# A minibinder on a Vibrio spore coat protein U domain

The starting design is a 93-residue helical minibinder that lays its first helix across the loops of its target, a spore coat protein U domain-containing protein from Vibrio.

Target sequence: MKFIQFAAPLLLLPSLAFANSSTSVTVGLPDTNCINEAITLATIRLSLNLTDLNGSSANTNTIGISAYDQYGHTLKGYGSISINGKYTKTFEKNFEFASCDEVPKYLVIKNAQGATHPVLATGYITVREESNGMDFYPVPLNINQGNAF

Starting binder: GIKLKDLSPEMVKKILKKKLGALQRLSERFGLIDLSKELKKYLEKNDKKLDNPEGWDESFKDIRKILKKHGAPDHIMEKFDQIEKNFKEYLNN

Backbone model:
């Protein structure tokens, strides 16, 4: 019995030492031209390409996307995806807003596995003004200056 | 720019309902949970009533009572005041 006790603590230490700390980046969103509150009904299309740079496709990661309004409150409807090492996946979502207070001002992209699963993120937004049917050109996002995180 | 009077009546009604929904969601994001719940119930119960512009003045009075009952903060009240002003101006033109 005493020898089993010594073995159990030793086996746990390496696992705890490799417990990944998540990483995250904050992405400022471009001005969506929400200047006419009276008629605002618009859709933001967010498109992100997310690449997990881990060398093994057997390893999985979770990438979380959160959006925040001008007050720092979390907006609903954003989410997450699962991705394997070496894979690229697209996160694409349309988000309707009917008030300038619902316009996301920044995103937080969270890499659950952190540095052992470096994540490269690229993407853009497009805004469609639903009240008058006008589309705006896609605006690319600056995500961590093009570096994995 | 474009004003409410430049839009179809169907679009104007849609925008009103969507803006009142946005006010309810803004209240939720500020942690005003009881206010948000009562606004949501009102909007669900009165969805078809809001299709009739002749009833909008009564609906604005009802919503103002709900906001006052829960002590809605100034920025929520200002958002509602702007909605009411814009849609009452639409009705008078």
């Amino acid at each position: 019995m005493k020898f089993i006790q010594f073995a159990a603590p030793l086996l746990l230490l390496p696992s705890l030492a490799f417990a990944n700390s998540s990483t995250s980046v904050t992405v400022g969103l471009p001005d969506t031209n929400c200047i006419n509150e009276a008629i605002t009904l618009a859709t933001i299309r967010l498109s992100l390409n997310l690449t997990d740079l881990n060398g093994s496709s057997a390893n999985t990661n979770t990438i979380g996307i959160s959006a925040y309004d001008q007050y720092g409150h979390t907006l609903k409807g954003y989410g997450s995806i699962s991705i394997n090492g070496k894979y690229t996946k697209t996160f694409e979502k349309n988000f309707e807003f009917a008030s300038c207070d619902e316009v996301p001002k920044y995103l937080v992209i969270k890499n659950a596995q952190g540095a052992t699963h470096p994540v490269l993120a690229t993407g853009y937004i497009t805004v469609r003004e639903e009240s008058n049917g006008m589309d705006f050109y896609p605006v690319p996002l600056n995500i961590n200056q093009g570096n994995a995180f | 720019g474009i004003k409410l009077k430049d839009l179809s009546p169907e679009m104007v009604k849609k925008i009103l309902k969507k803006k009142l929904g946005a006010l309810q969601r803004l209240s939720e994001r500020f942690g005003l949970i009881d206010l948000s719940k009562e606004l949501k119930k009102y909007l669900e119960k009165n969805d078809k009533k809001l299709d009739n512009p002749e009833g909008w003045d009564e609906s604005f009075k009802d919503i103002r009572k709900i906001l006052k009952k829960h002590g809605a903060p100034d920025h929520i009240m200002e958002k509602f005041d702007q909605i009411e002003k814009n849609f009452k101006e639409y009705l008078n033109n």

The binder's N-terminal loop and the early part of helix 1 cover target Ile39 and Leu41. The rest of that helix, joined by Lys79 from helix 4, faces mostly acidic target residues, including Glu37, Asp69, Asp101 and Glu102.

All structures and binding outcomes here are computed, with no experiment behind them. Each mutant is compared with the parent sequence, meaning the best design so far, and edits are always in the binder.

## Around target Ile39

The first edit, Leu4→Phe, changes a loop residue resting on target Ile39. Its predicted effect on binding is neutral. Phenylalanine keeps the same contact, so the extra bulk seems to add little, and the parent sequence stays.

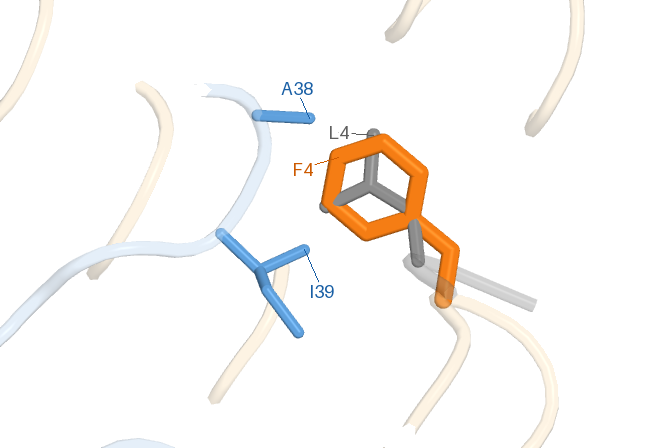
Leu4→Phe beside target Ala38 and Ile39, with the old side chain gray, the new one orange and target residues blue. In every panel, a dashed line is a polar contact in that particular model; only those that persist from model to model count as bonds in the text.

Lys19→Tyr replaces a helix 1 lysine that forms a salt bridge with target Glu37, hydrogen-bonds to the backbone of Glu37 and Ala98, and touches Ala38 and Ile39. Carrying it, the binder is predicted to bind far worse, and no reliable docked arrangement emerges. The site probably needs a slender side chain with a positive tip, which tyrosine cannot supply.

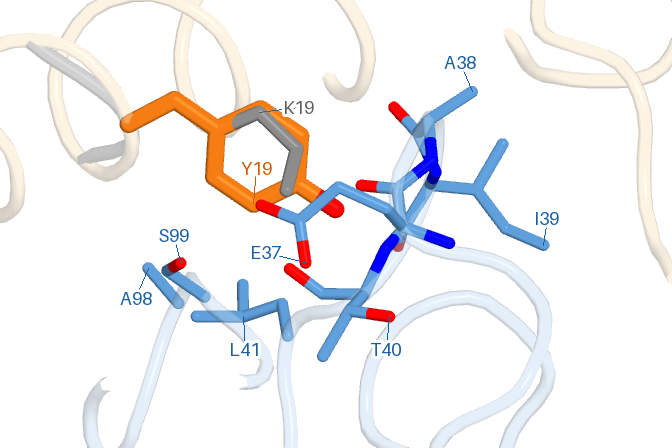
Lys19→Tyr overlaid on the parent's pose, near target Glu37, Ile39 and Ala98.

Ile15→Leu alters a helix 1 residue lying against target Ile39 and Leu41. Predicted binding improves, and this mutant becomes the parent sequence. Leucine keeps both contacts, while binder Lys19 shifts its packing from target Ile39 to Ala98. Leucine's greater helix preference may help, though the contacts give no clear explanation.

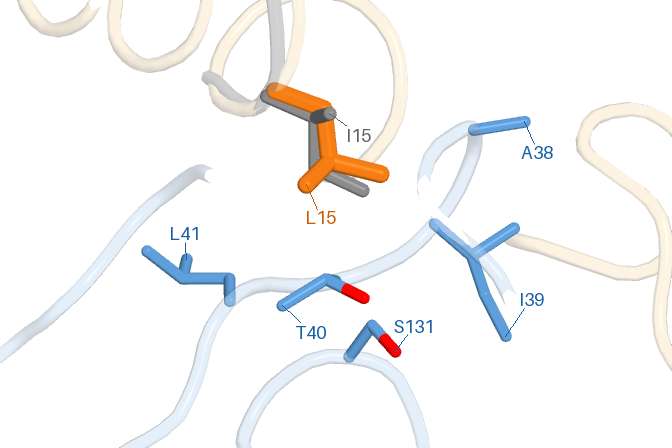
Ile15→Leu with target Ile39 and Leu41.

## The acidic patch and the N-terminal loop

Next is Arg29→Ala + Asn86→Asp. Arg29, on helix 1, pairs with target Asp69 and Glu102, lies against His73 and Leu75, and hydrogen-bonds to the Asp101 backbone. Asn86, on helix 4, touches target Ala38. This mutant is expected to bind much less strongly, and cannot be placed with confidence. Losing arginine's network is a likely cause, though the added negative charge may contribute.

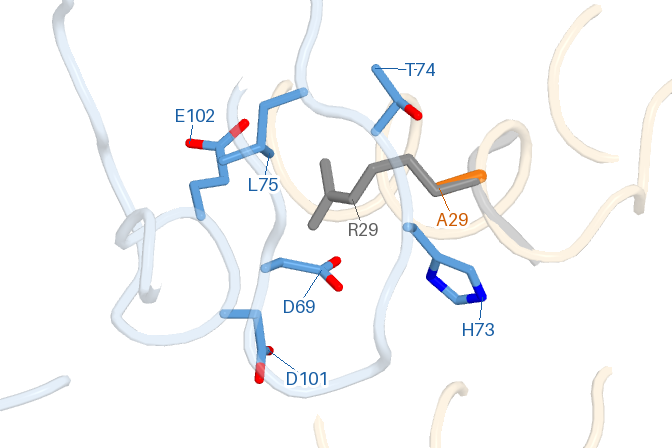
Arg29→Ala overlaid on the parent's pose, among target Asp69, His73, Asp101 and Glu102.

Lys79→Gln changes the helix 4 residue that forms a salt bridge with target Asp101. The predicted effect is strongly unfavorable. Glutamine still hydrogen-bonds to Asp101, but the charge pairing is gone, and the binder's N-terminal region loses contacts with target Asn36 and Ser131. A neutral hydrogen bond appears to be a poor substitute here.

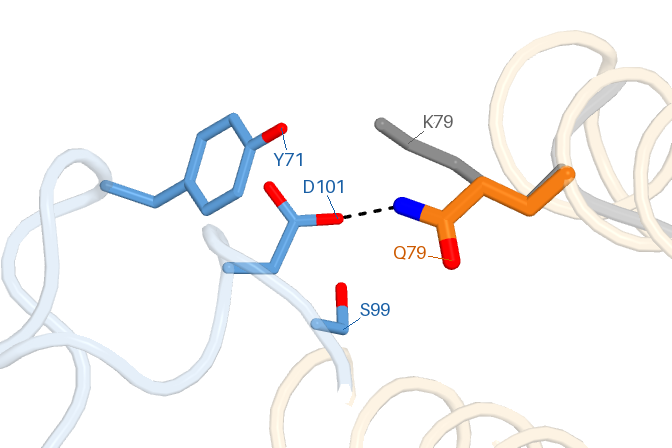
Lys79→Gln beside target Ser99 and Asp101.

Ile2→Met + Leu7→Glu edits the N-terminal loop. Both old residues touch target Ile39. Ile2 also meets target Asn132 and makes a backbone hydrogen bond to Asn36, while Leu7 meets Ser131. With this pair, the binder is modelled to bind worse than the parent sequence. Met2 keeps all but the Asn132 contact, whereas Glu7 has no stable partner, suggesting that a charge is ill suited to covering Ile39.

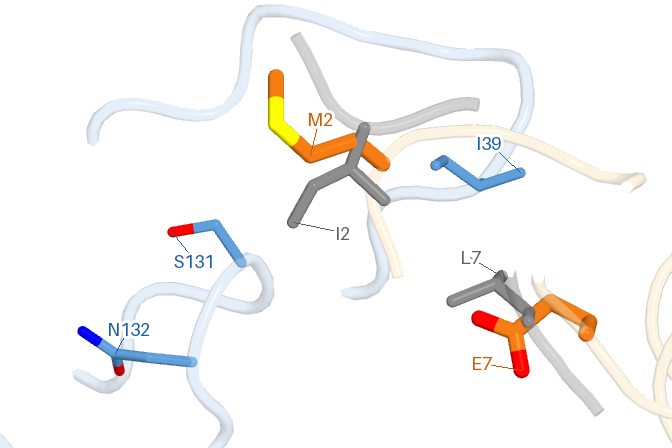
Ile2→Met + Leu7→Glu near target Ile39, Ser131 and Asn132.

Lys19→Tyr + Arg29→Asn replaces the lysine held by target Glu37 and nearby backbone, along with the arginine bridging target Asp69 and Glu102. Predicted binding suffers badly, with no dependable pose. Tyr19 did this alone in an earlier parent, so we learn little about Asn29.

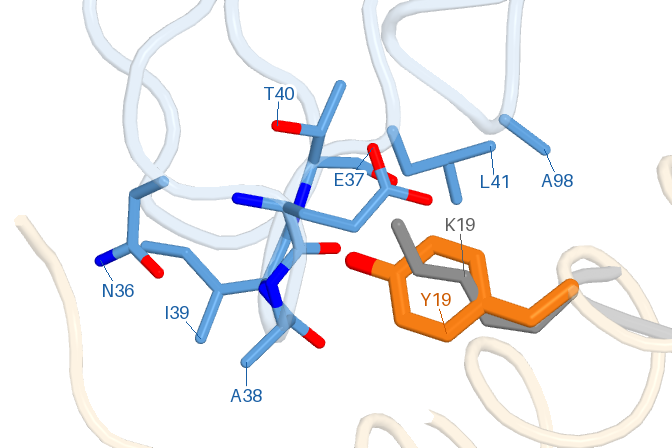
Lys19→Tyr overlaid on the parent's pose, near target Glu37, Thr40 and Ala98.

Glu28→Lys + Lys79→Gly alters the residues forming salt bridges with target Lys76 and Asp101, respectively. The mutant is predicted to bind far less strongly, and its position on the target is unresolved. Lys28 would face a like charge, and Gly79 cannot reach the aspartate. Either could be responsible.

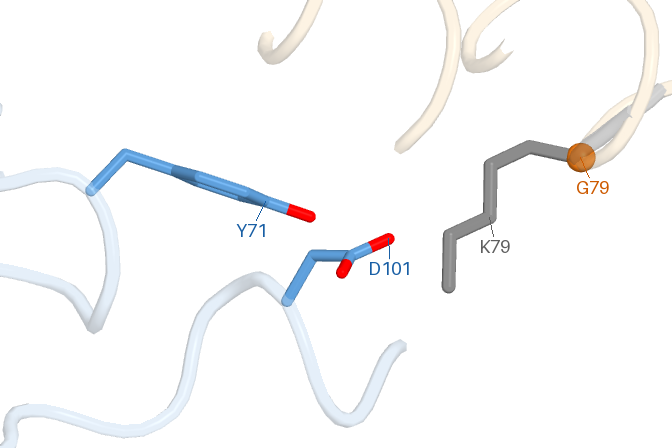
Lys79→Gly overlaid on the parent's pose, near target Tyr71 and Asp101.

In Leu26→Arg + Asn93→Ser, the helix 1 leucine sits against target Asp101, while the C-terminal asparagine makes no lasting contact. The computed effect is favorable, and both edits enter the parent sequence. Arg26 keeps the packing and adds a salt bridge to Asp101, which binder Arg29 now also pairs with. Ser93 stays clear of the target, so better charge matching is the likelier reason, although neither edit is tested alone.

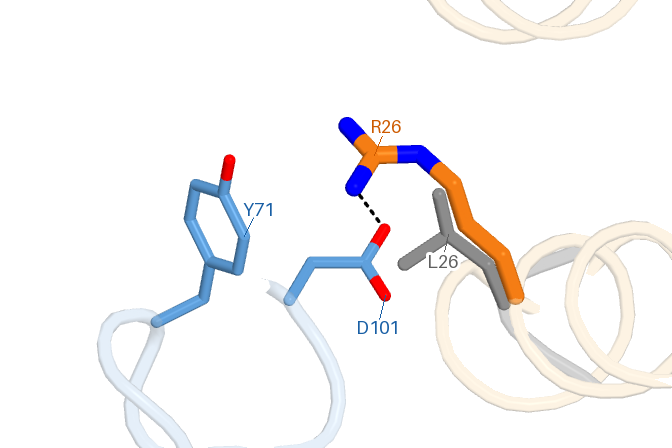
Leu26→Arg beside target Tyr71 and Asp101.

## Along helix 1

Met11→Phe + Leu67→Val changes a helix 1 residue touching target Ser131 and a helix 3 residue with no steady target contact. Carrying both, the binder is predicted to bind better, and both are kept. Phe11 spans target Leu41, Glu130 and Ser131, while binder Lys14 leaves Leu41. The broad ring plausibly covers this surface more fully, but Val67, still off the interface, could act through the fold.

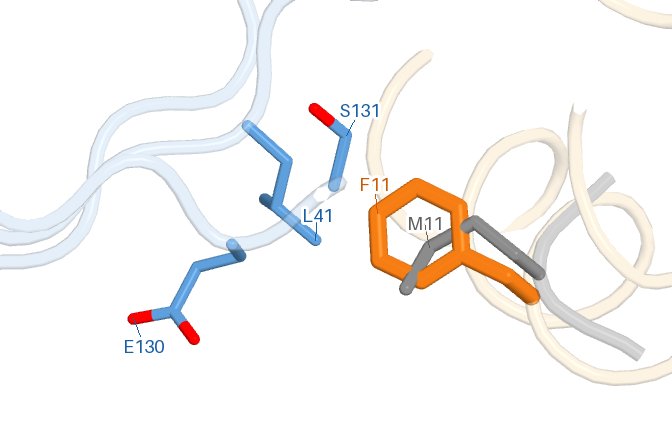
Met11→Phe against target Leu41, Glu130 and Ser131.

Arg29→Gln + Asn86→Asp replaces an arginine now paired with target Asp69, Asp101 and Glu102, and an asparagine that only grazes target Ala38. Predicted binding suffers. Gln29 keeps contact with target His73 and gains a backbone hydrogen bond there, but loses the salt bridges. Asp86 rests on Ala38, and binder Arg26 picks up target Tyr71. Since the earlier Ala29 mutant also carried Asp86 and fared worse against its parent, glutamine may preserve part of arginine's role.

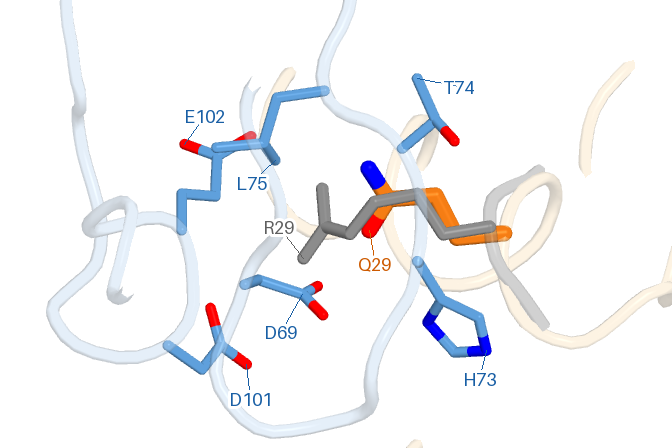
Arg29→Gln among target Asp69, His73, Asp101 and Glu102.

Lys19→Phe + Phe30→Lys removes the lysine bonded to target Glu37, Thr40 and Ala98, and the ring lying on target Tyr71 and His73. This mutant is expected to bind much more weakly, and finds no convincing pose. Phenylalanine, like tyrosine, lacks the charged tip that position 19 seems to need, so the cost of Lys30 remains unclear.

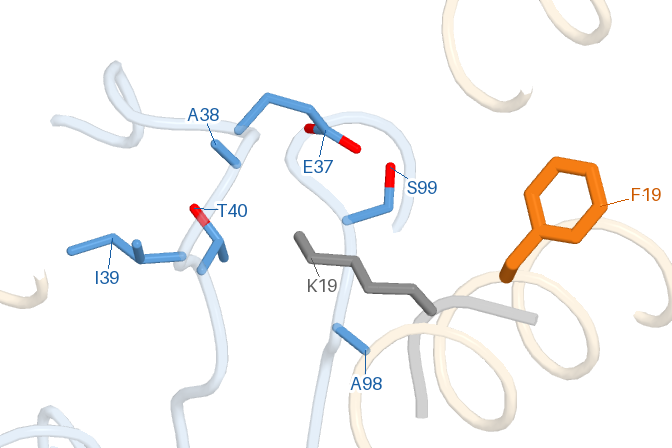
Lys19→Phe overlaid on the parent's pose, near target Glu37, Thr40 and Ala98.

Phe11→Lys + Arg26→Glu changes the ring covering target Leu41, Glu130 and Ser131, and the arginine paired with target Asp101. The modelled effect is highly unfavorable. Lys11 merely brushes Leu41, Glu26 puts a negative charge beside Asp101, and binder Arg29 loses its bonds to that aspartate. Lost packing and repulsion probably both contribute.

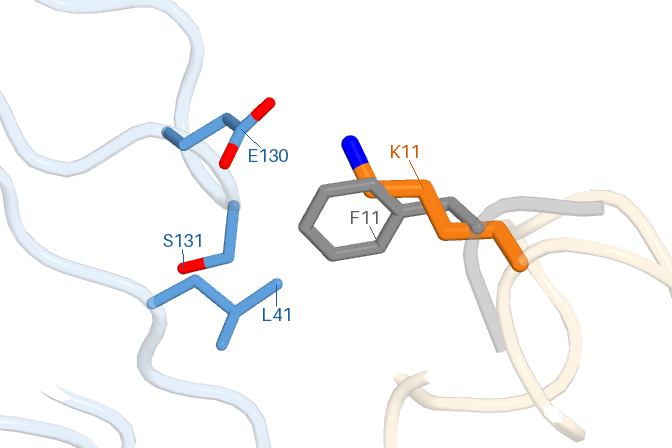
Phe11→Lys near target Leu41, Glu130 and Ser131.

Leu15→Met + Lys19→Pro edits the leucine on target Ile39 and the lysine on target Glu37. With these, the binder is predicted to bind far worse, and no trustworthy complex forms. Proline removes the charge and is likely to disrupt helix 1, which obscures any effect of Met15.

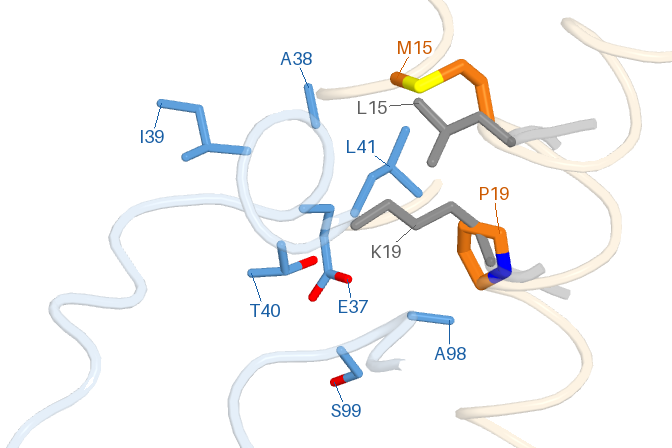
Leu15→Met + Lys19→Pro overlaid on the parent's pose, near target Glu37, Ile39 and Ala98.

Ala22→Gly removes a methyl group that nestles against target Ala98. Predicted binding drops sharply. Glycine loses that contact and only skims target Glu102. It also makes helices more flexible, so this small edit may cost both a close fit and a stable helix.

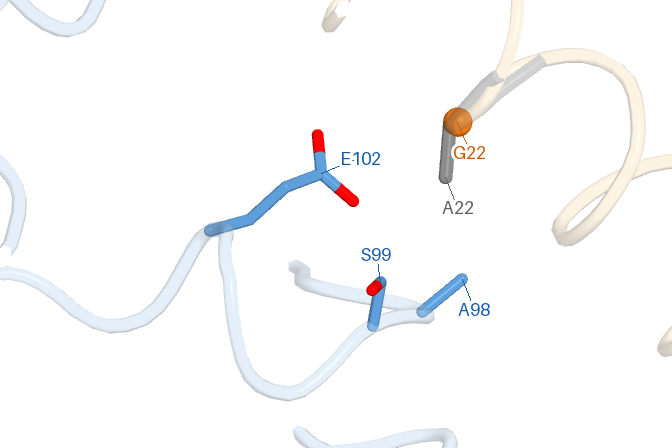
Ala22→Gly beside target Ala98, Ser99 and Glu102.

Phe11→Gln + Arg26→Tyr again changes the ring on target Leu41, Glu130 and Ser131 and the arginine on Asp101. The mutant is expected to bind less strongly. Gln11 makes no steady contact, Tyr26 touches Asp101 without a salt bridge, and binder Lys79 loses its bonds to target Glu37 and Ser99. The loss is milder than with Lys11 and Glu26, perhaps because tyrosine does not repel Asp101.

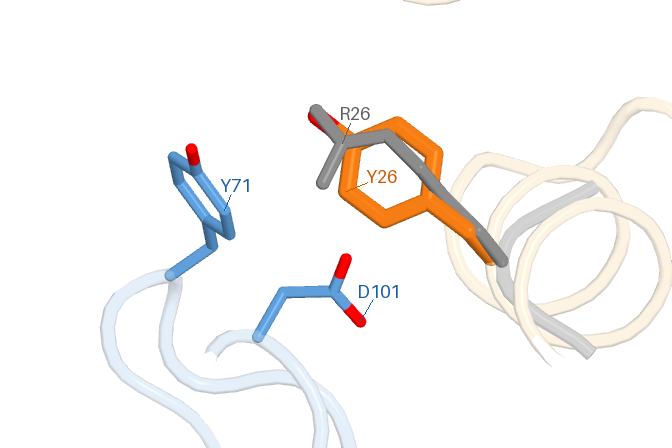
Arg26→Tyr beside target Tyr71 and Asp101.

Leu7→Gly + Leu15→His replaces two leucines that lie on target Ile39. The predicted effect is severely unfavorable. Gly7 loses contact, while His15 touches target Ile39 and Leu41 and hydrogen-bonds to the Ile39 backbone. Binder Phe11 also comes away from the target, suggesting that these hydrophobic residues support one another.

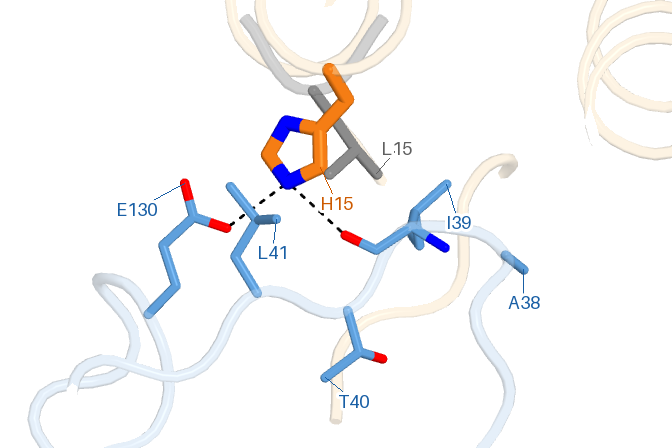
Leu15→His near target Ile39, Thr40 and Leu41.

## The whole interface

The best design carries Met11→Phe + Ile15→Leu + Leu26→Arg + Leu67→Val + Asn93→Ser. It is predicted to bind far better than the starting design, with a confidently modelled interface.

Final binder: GIKLKDLSPEFVKKLLKKKLGALQRRSERFGLIDLSKELKKYLEKNDKKLDNPEGWDESFKDIRKIVKKHGAPDHIMEKFDQIEKNFKEYLNS

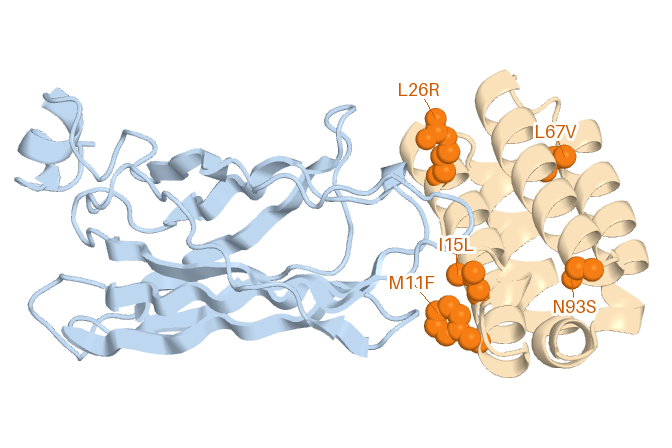
The final complex, with the target pale blue, the binder pale orange and side chains that differ from the start shown as orange spheres.

The predictions favor hydrophobic cover at one end of this site: binder Ile2, Leu7 and Leu15 on target Ile39, and binder Phe11 across target Leu41, Glu130 and Ser131. In the middle, they favor binder Lys19 reaching target Glu37 and the surrounding backbone, and binder Ala22 fitting against target Ala98.

At the other end they favor positive charge, with binder Arg26, Arg29 and Lys79 around target Asp101, and Arg29 also reaching target Asp69 and Glu102. Binder Lys18, Arg25, Glu28 and Phe30 complete the interface, though their individual contributions are untested.

The clearest things to avoid are tyrosine at binder position 19, glycine at 22 and loss of charge at 79. Paired edits also argue against other uncharged residues at 19, neutral replacements for Arg29, an acid at 26, and polar residues or glycine in the hydrophobic cluster.